The target was Single-strand binding protein/Primosomal replication protein n, from Beijerinckiaceae.

Target sequence: MSAVVLVSGTLFRAPERKTSKAGRSYVSTTLREREGTEARFWQVTAFSDHVIEEFLRLSEGDAIAVQGQFRAELYDSTNGPRISLSVVADHVLVLNQPKKKREPKPPDRKNSQPVRYGDPRPFDDDVSF

Starting nanobody (VHH), numbered sequentially along the chain: QVQLAESGGGLVQPGGSLRLSCSASGGLFRHLEFGWYRQAPGKQRELVASIPPLSDDLTNYADSVKGRFTISRDNVEKRVYLEMNNLKPEDTAVYYCNAELDDVDYWGQGTQVTVSS

Structure prediction before any mutation:
């Protein structure tokens, strides 16, 4: 049994479709939650088809809320222990005016993506975005 | 920099059981996709069981092991298990733990499982 959370923020990157070893589609993205001058980053994953399709219509910068199962993990970083926050999303809600639709193309993300907000990396040097 | 180490292999009679364990370090455990692979002599390495990132219950199995093998993860101890029941001689192989993050694979050294009639 897992805790359920509702988190709102802006997408830090466009959601990306991924394929598991078993051929299951899922989506991965990062949600930036901000309060004042501080930012907190949530890793967001979804496995249900309808939620995947909703995420794939979204873009970096979109304001959304996600609801789902909470996951947390303590890890060692170069600046000491940190906590990774994750949601396995069952629902997504767009909070701002809808963006116009184009042919959305899930970006094929390479592992080297810069992190530039107040928490520079949820992972140490083992993780590349 | 993810490091994996398998244990729990050995010799067992047909119909017996073994539990393989894989410890993982050097990364965010929950965000790794885990798989168990096996390779018998003269055969290609095959995926036996897998579990995607952040999931504890979206497991998948090769047809040859469904109902007999179970993959699970312990997020506290940072271990992945393969429970193998009703073992058969055709299950004899070196078993490898695999972790994947962002299309990069990490492998353990392998552990031998021998099912001898």
């Amino acid at each position: 049994m897992s805790a359920v959370v509702l988190v709102s923020g802006t997408l830090f990157r466009a959601p990306e479709r991924k394929t598991s070893k078993a051929g299951r589609s899922y989506v991965s993205t990062t949600l930036r939650e901000r309060e004042g001058t501080e930012a907190r980053f949530w890793q967001v994953t979804a496995f249900s088809d309808h939620v995947i399709e909703e995420f794939l219509r979204l873009s970096e910068g979109d304001a959304i809320a996600v609801q789902g199962q909470f996951r947390a993990e303590l890890y060692d970083s170069t600046n000491g222990p940190r906590i990774s926050l994750s949601v396995v999303a069952d629902h997504v809600l767009v909070l701002n005016q809808p963006k116009k639709k184009r042919e959305p193309k899930p970006p094929d993300r390479k592992n080297s993506q810069p992190v530039r907000y107040g928490d520079p990396r949820p992972f140490d040097d083992d993780v590349s975005f | 920099q993810v490091q994996l180490a398998e244990s729990g292999g050995g010799l067992v009679q047909p119909g017996g059981s073994l539990r393989l364990s894989c410890s993982a370090s050097g990364g965010l455990f929950r965000h790794l996709e885990f798989g168990w692979y096996r390779q018998a002599p003269g055969k290609q390495r095959e995926l036996v069981a897998s579990i995607p990132p952040l999931s504890d219950d979206l497991t998948n199995y090769a047809d040859s092991v469904k109902g007999r093998f179970t993959i699970s993860r312990d997020n506290v101890e940072k271990r992945v298990y393969l429970e193998m029941n009703n073992l058969k001689p055709e299950d004899t192989a070196v078993y490898y733990c695999n972790a994947e993050l962002d299309d990069v694979d990490y492998w353990g050294q392998g552990t031998q499982v021998t099912v001898s009639s």

All structures and effects described here were computed rather than measured.

## Step 1: R30L/L54Y

In the binder, CDR1 Arg30 lay against target Glu73 and the like-charged Arg71, while CDR2 Leu54 touched target Thr45, Arg71 and Ser86. With R30L/L54Y introduced, predicted binding stayed about the same, so the starting design remained the baseline. Both positions kept backbone hydrogen bonds to the target. Binder Asp56 gained a salt bridge to target Arg71, perhaps offset by lost hydrogen bonds to target Ala72 and Ser86.

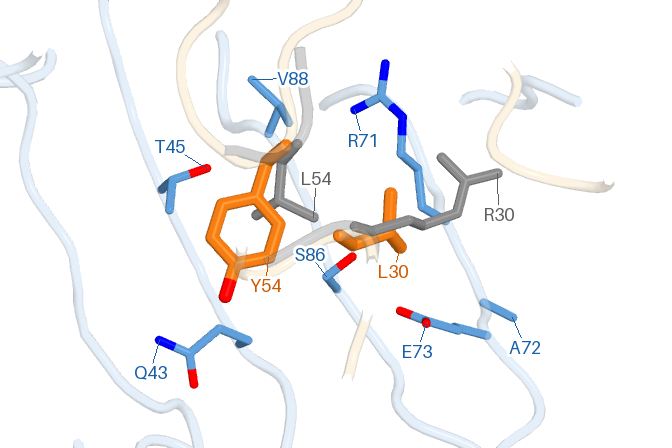
R30L/L54Y near target Thr45, Arg71 and Glu73, with old side chains gray, new ones orange and target residues blue. The close-ups each come from a single predicted structure, whose polar contacts are dashed; the text goes by what most predictions agree on, which may be fewer bonds.

## Step 2: F29K/N98Q

The backbone of binder Phe29 hydrogen-bonded to target Glu73, and CDR3 Asn98 bonded to target Lys21. F29K/N98Q was predicted to weaken binding greatly and was dropped. The variant could not be placed reliably on the target, leaving its contacts unknown.

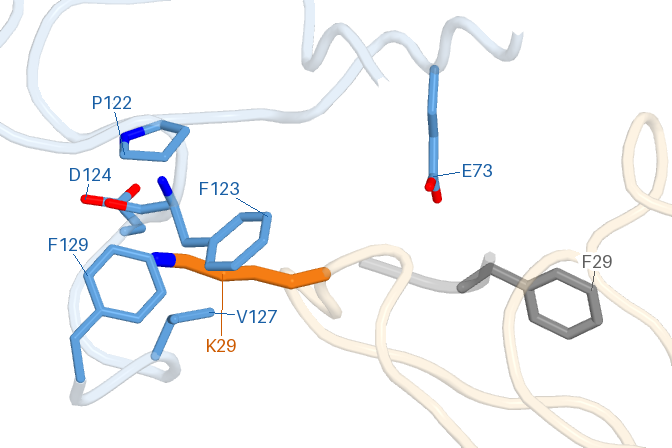
F29K overlaid on the earlier pose, near target Glu73 and Phe123.

## Step 3: L28M/N98G

Binder Leu28 rested against target Glu73 and Tyr75, while Asn98 supplied its bond to target Lys21. L28M/N98G severely compromised the computed affinity and was discarded. Again, no dependable binding geometry emerged. Both this step and the previous one replaced Asn98, suggesting that its short amide mattered, although neither isolated it.

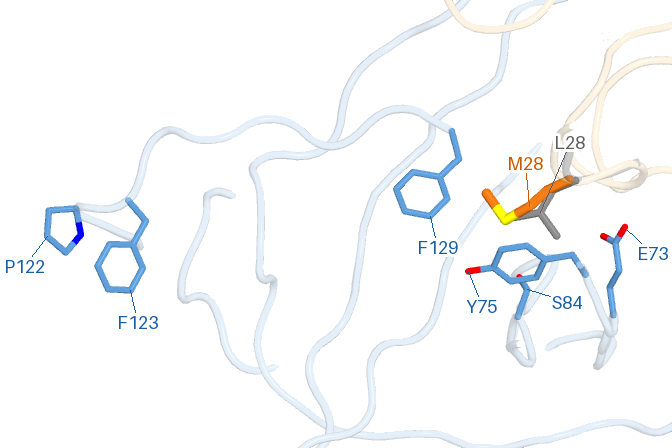
L28M near target Glu73, Tyr75 and Ser84.

## Step 4: H31N/E100D

Binder His31 touched target Gln43 and hydrogen-bonded to Ser84 and Ser86; binder Glu100 formed a salt bridge with target Lys21. H31N/E100D made the binder inferior to the baseline in predicted binding and was rejected. Asn31 held no stable contact, and Asp100 only grazed the lysine. The smaller side chains probably fell short of their partners, even with the negative charge preserved.

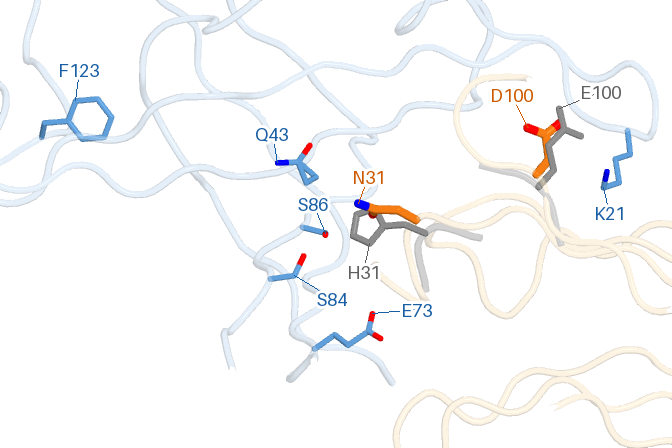
H31N/E100D near target Lys21, Gln43, Ser84 and Ser86.

## Step 5: F34Y/S55E

Binder Phe34 scarcely reached target Lys21, and binder Ser55 sat against target Phe47. F34Y/S55E was predicted to be neutral for binding, so the baseline stood. Tyr34 remained marginal, while Glu55 kept the Phe47 contact and added a salt bridge to target Arg71. The cost of stripping water from those charges may have cancelled their attraction.

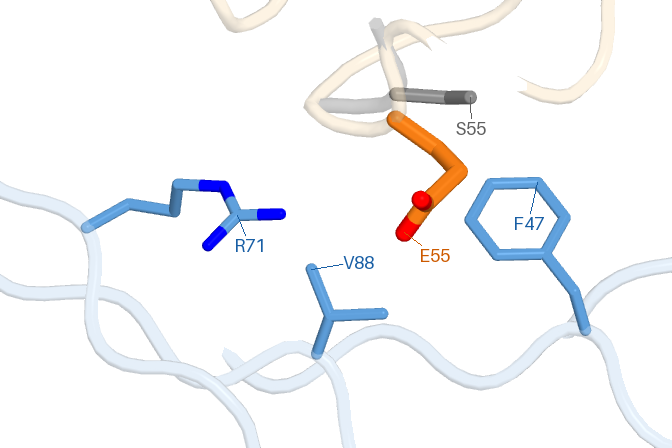
S55E near target Phe47, Arg71 and Val88.

## Step 6: S55T/D103G

Binder Ser55 touched target Phe47, whereas CDR3 Asp103 had no consistent partner. When S55T/D103G was introduced, predicted binding improved, and the variant became the baseline. The binder shifted, leaving Thr55 just brushing Phe47 and taking binder Leu54 off target Ser86; Gly103 made no lasting contact. The contacts did not explain the gain.

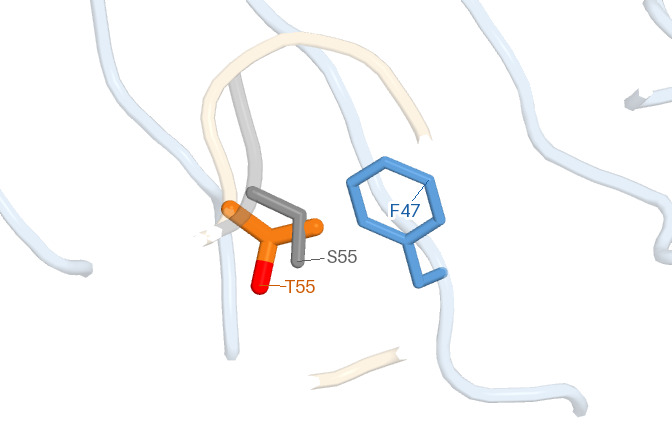
S55T beside target Phe47.

## Step 7: L54Y/L101R

Binder Leu54 now lay against target Thr45 and Arg71, while CDR3 Leu101 had no regular contact. L54Y/L101R was predicted to weaken binding and was not kept. Tyr54 met target Gln43 and Thr45, Arg101 found no partner, and binder His31 lost its bond to target Ser86. That bond had also vanished in the neutral first step, so its loss was an incomplete explanation.

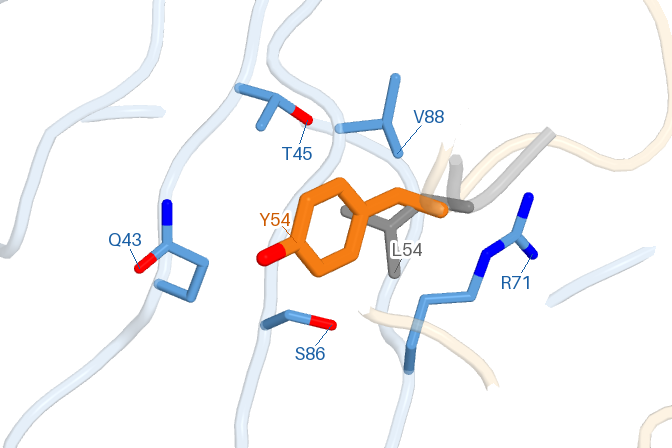
L54Y near target Gln43, Thr45 and Arg71.

## Step 8: R30L/F34Y

Binder Arg30 still touched target Arg71 and Glu73, and binder Phe34 skimmed target Lys21. R30L/F34Y improved the computed affinity and was carried forward. Leu30 retained the backbone bond to Glu73, Tyr34 stayed peripheral, and framework Tyr37 gained a hydrogen bond to Lys21. That bond and relief of charge repulsion plausibly helped, but each mutation had earlier appeared in a neutral pair, so neither could take sole credit.

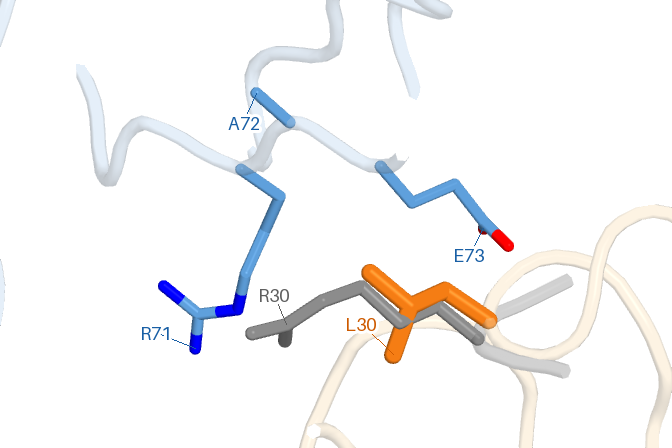
R30L near target Arg71, Ala72 and Glu73.

## Step 9: G26R/L30F

In CDR1, Gly26 had no stable partner and Leu30 contacted target Glu73. G26R/L30F left the binder far inferior in predicted binding, and the baseline held. Arg26 grazed target Asp76, and Phe30 leaned on target Arg71 and Glu73. Binder Leu28 lost contact with Glu73, and binder Leu54 with target Arg71 and Val88. The ring may have displaced its neighbours, or replacing glycine may have strained the loop.

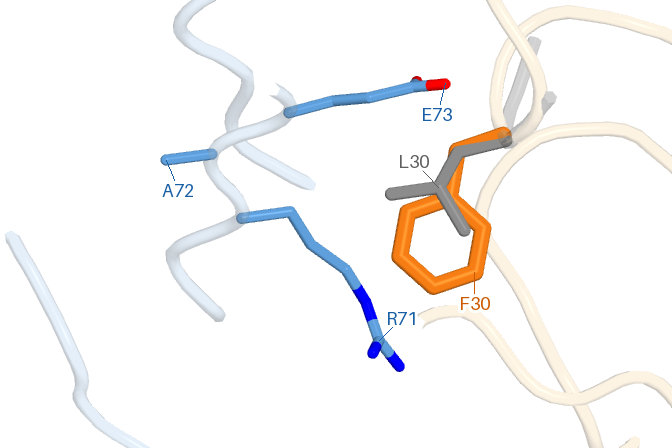
L30F near target Arg71, Ala72 and Glu73.

## Step 10: L28I/L58I

Binder Leu28 touched target Glu73 and Tyr75, and CDR2 Leu58 touched target Arg24 and Phe47. L28I/L58I was predicted to be neutral for binding and was not adopted. Ile28 settled against target Tyr75 and Ser84, while Ile58 kept both partners. These sites apparently tolerated a differently branched hydrophobic side chain.

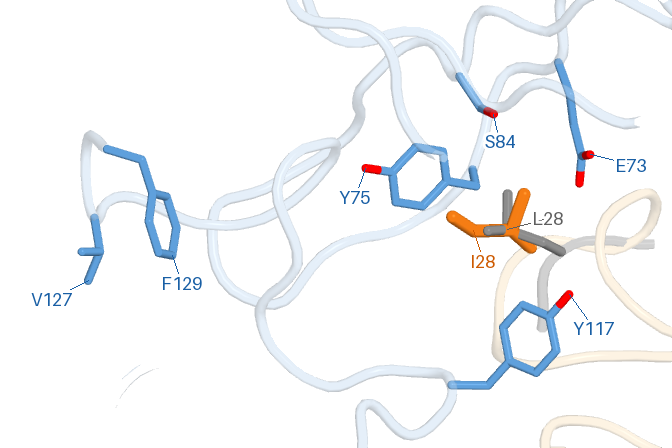
L28I near target Glu73, Tyr75 and Ser84.

## Step 11: F29H/L101H

Binder Phe29 held target Glu73 through its backbone, while binder Leu101 remained unengaged. With F29H/L101H, modelled binding stayed about the same, leaving the baseline in place. His29 kept the bond, His101 found no partner, and binder Asp56 paired with target Arg71 as binder Leu54 left target Val88. The swaps were probably tolerated because neither side chain gripped the target.

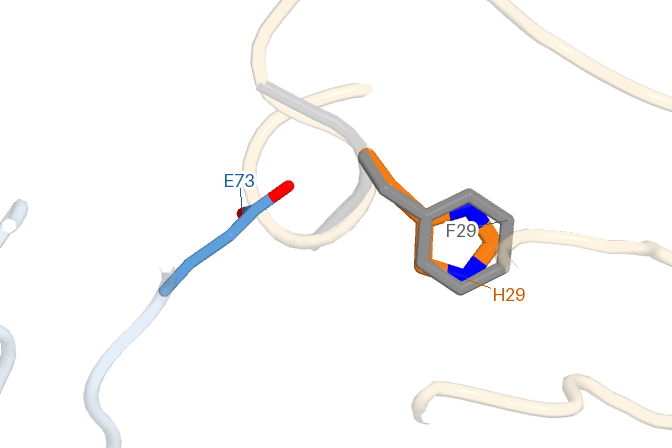
F29H beside target Glu73.

## Step 12: L32Y/L54Y

Binder Leu32 lacked a persistent contact, and binder Leu54 lay against target Thr45, Arg71 and Val88. L32Y/L54Y was predicted to strengthen binding and became the baseline. Tyr54 covered target Gln43, Thr45 and Ser86, keeping its backbone bond to Arg71. Binder Thr55 reached Val88, and binder Asp56 formed a salt bridge with Arg71. Since earlier pairs containing L54Y had brought no gain, context probably mattered: Tyr32, without engaging the target itself, may have helped arrange the loops.

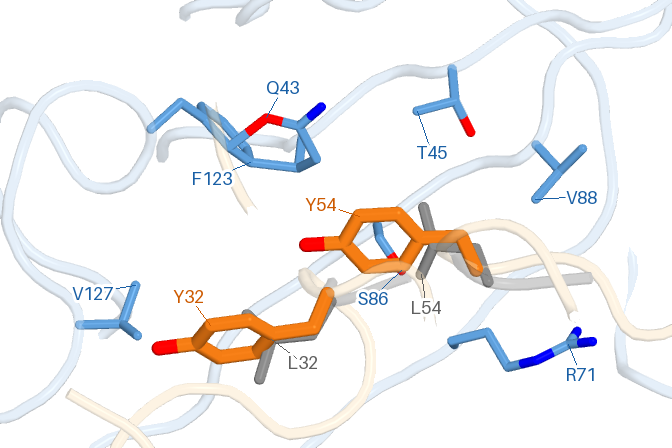
L32Y/L54Y with target Gln43, Thr45, Arg71 and Ser86.

## Step 13: S50Y/Y54H

In CDR2, Ser50 touched target Lys21, and Tyr54 spanned target Gln43, Thr45 and Ser86. S50Y/Y54H sharply reduced the computed affinity and was discarded. Tyr50 met target Ser20 and Ala22 instead, and His54 lost Ser86. Binder Glu33, Tyr37 and Leu47 each lost an interaction with Lys21, suggesting that the bulky ring at position 50 disturbed the lysine's niche.

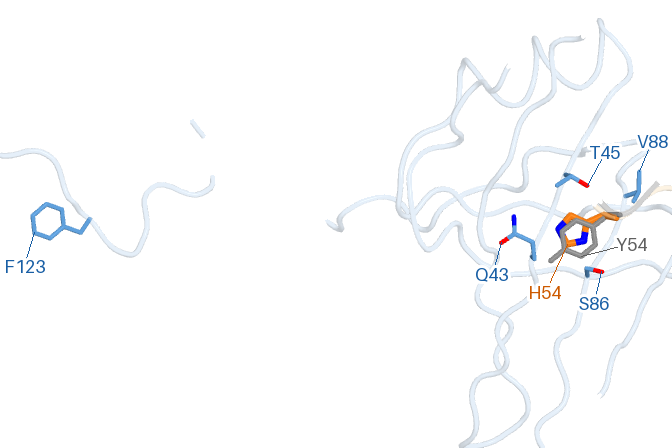
Y54H near target Gln43, Thr45 and Ser86.

## Step 14: P53R/Y54W

Binder Pro53 rested on target Tyr26, and binder Tyr54 on target Gln43, Thr45 and Ser86. P53R/Y54W made predicted binding far inferior to the baseline and was rejected. Arg53 hydrogen-bonded to Tyr26 and Trp54 to Thr45, but binder Tyr37, Thr55 and Asp56 lost their links to target Lys21, Val88 and Arg71, respectively. Removing rigid proline or adding bulk may have distorted CDR2, outweighing the new bonds.

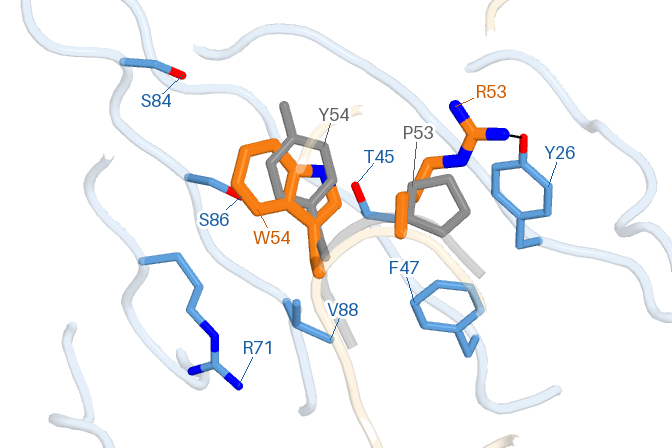
P53R/Y54W near target Tyr26, Thr45 and Arg71.

## Step 15: L58R/D105E

Binder Leu58 contacted target Arg24 and Phe47, and CDR3 Asp105 formed a salt bridge with target Lys21. L58R/D105E was predicted to be detrimental to binding and was dropped. Arg58 touched target Phe47 and Ser48 and made a backbone bond to Arg24, while Glu105 kept the bridge. Binder Glu33 abandoned Lys21 for Arg24, possibly loosening the hold on the lysine.

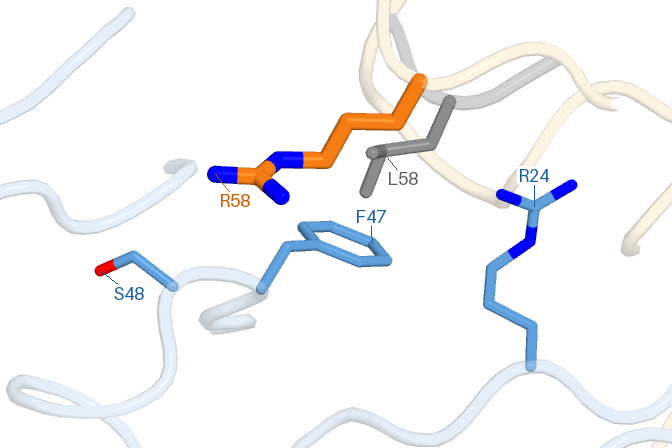
L58R near target Arg24, Phe47 and Ser48.

## Step 16: E33R/N98Q

Binder Glu33 touched target Ser20 and Lys21 and bonded to the lysine's backbone; binder Asn98 also bonded to Lys21. With E33R/N98Q introduced, predicted binding weakened greatly, and the baseline stayed. No trustworthy pose emerged. A positive charge beside the lysine was plausibly unfavorable, although every variant replacing Asn98 had fared similarly.

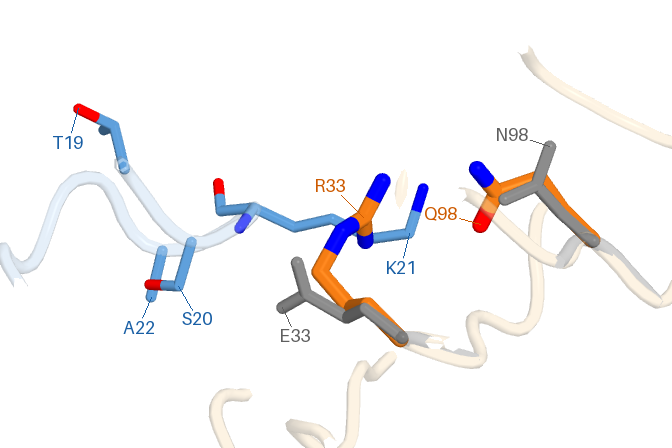
E33R/N98Q overlaid on the earlier pose, near target Ser20, Lys21 and Ala22.

## The final design and what the target favored

The best design came from step 12, carried R30L/L32Y/F34Y/L54Y/S55T/D103G, and was predicted to bind far better than the start, with a confidently modelled interface.

Final sequence: QVQLAESGGGLVQPGGSLRLSCSASGGLFLHYEYGWYRQAPGKQRELVASIPPYTDDLTNYADSVKGRFTISRDNVEKRVYLEMNNLKPEDTAVYYCNAELDGVDYWGQGTQVTVSS

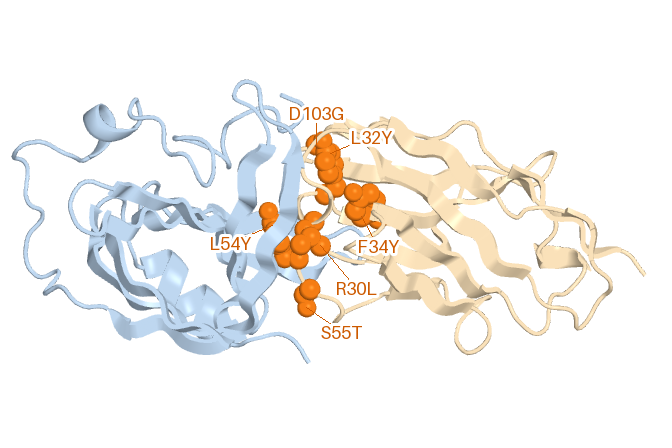
The final complex, with the target pale blue, the binder pale orange and mutated side chains as orange spheres.

The predictions favored surrounding target Lys21 with acidic and polar binder residues: Glu33, Tyr37, Asn98, Asp105 and a small Ser50. Binder Asp102 and Asp56 complemented target Lys18 and Arg71.

Along the target's strands, they favored backbone bonds from binder positions 29 and 30 to Glu73, and from 54 to Arg71. Leucine at 30 and tyrosine at 54 suited this surface in some combinations. Leucine or isoleucine at 28 and 58 covered target Tyr75 and Phe47, while binder Pro52, Pro53 and Thr55 supplied compact packing against target Phe47, Tyr26 and Val88.

Because mutations came in pairs, individual liabilities remained inferences. The predictions argued against replacing binder Gly26, Pro53 or Asn98, shortening residues 31 and 100, putting large rings at 30 or 50, and adding arginine near the target's positive charges.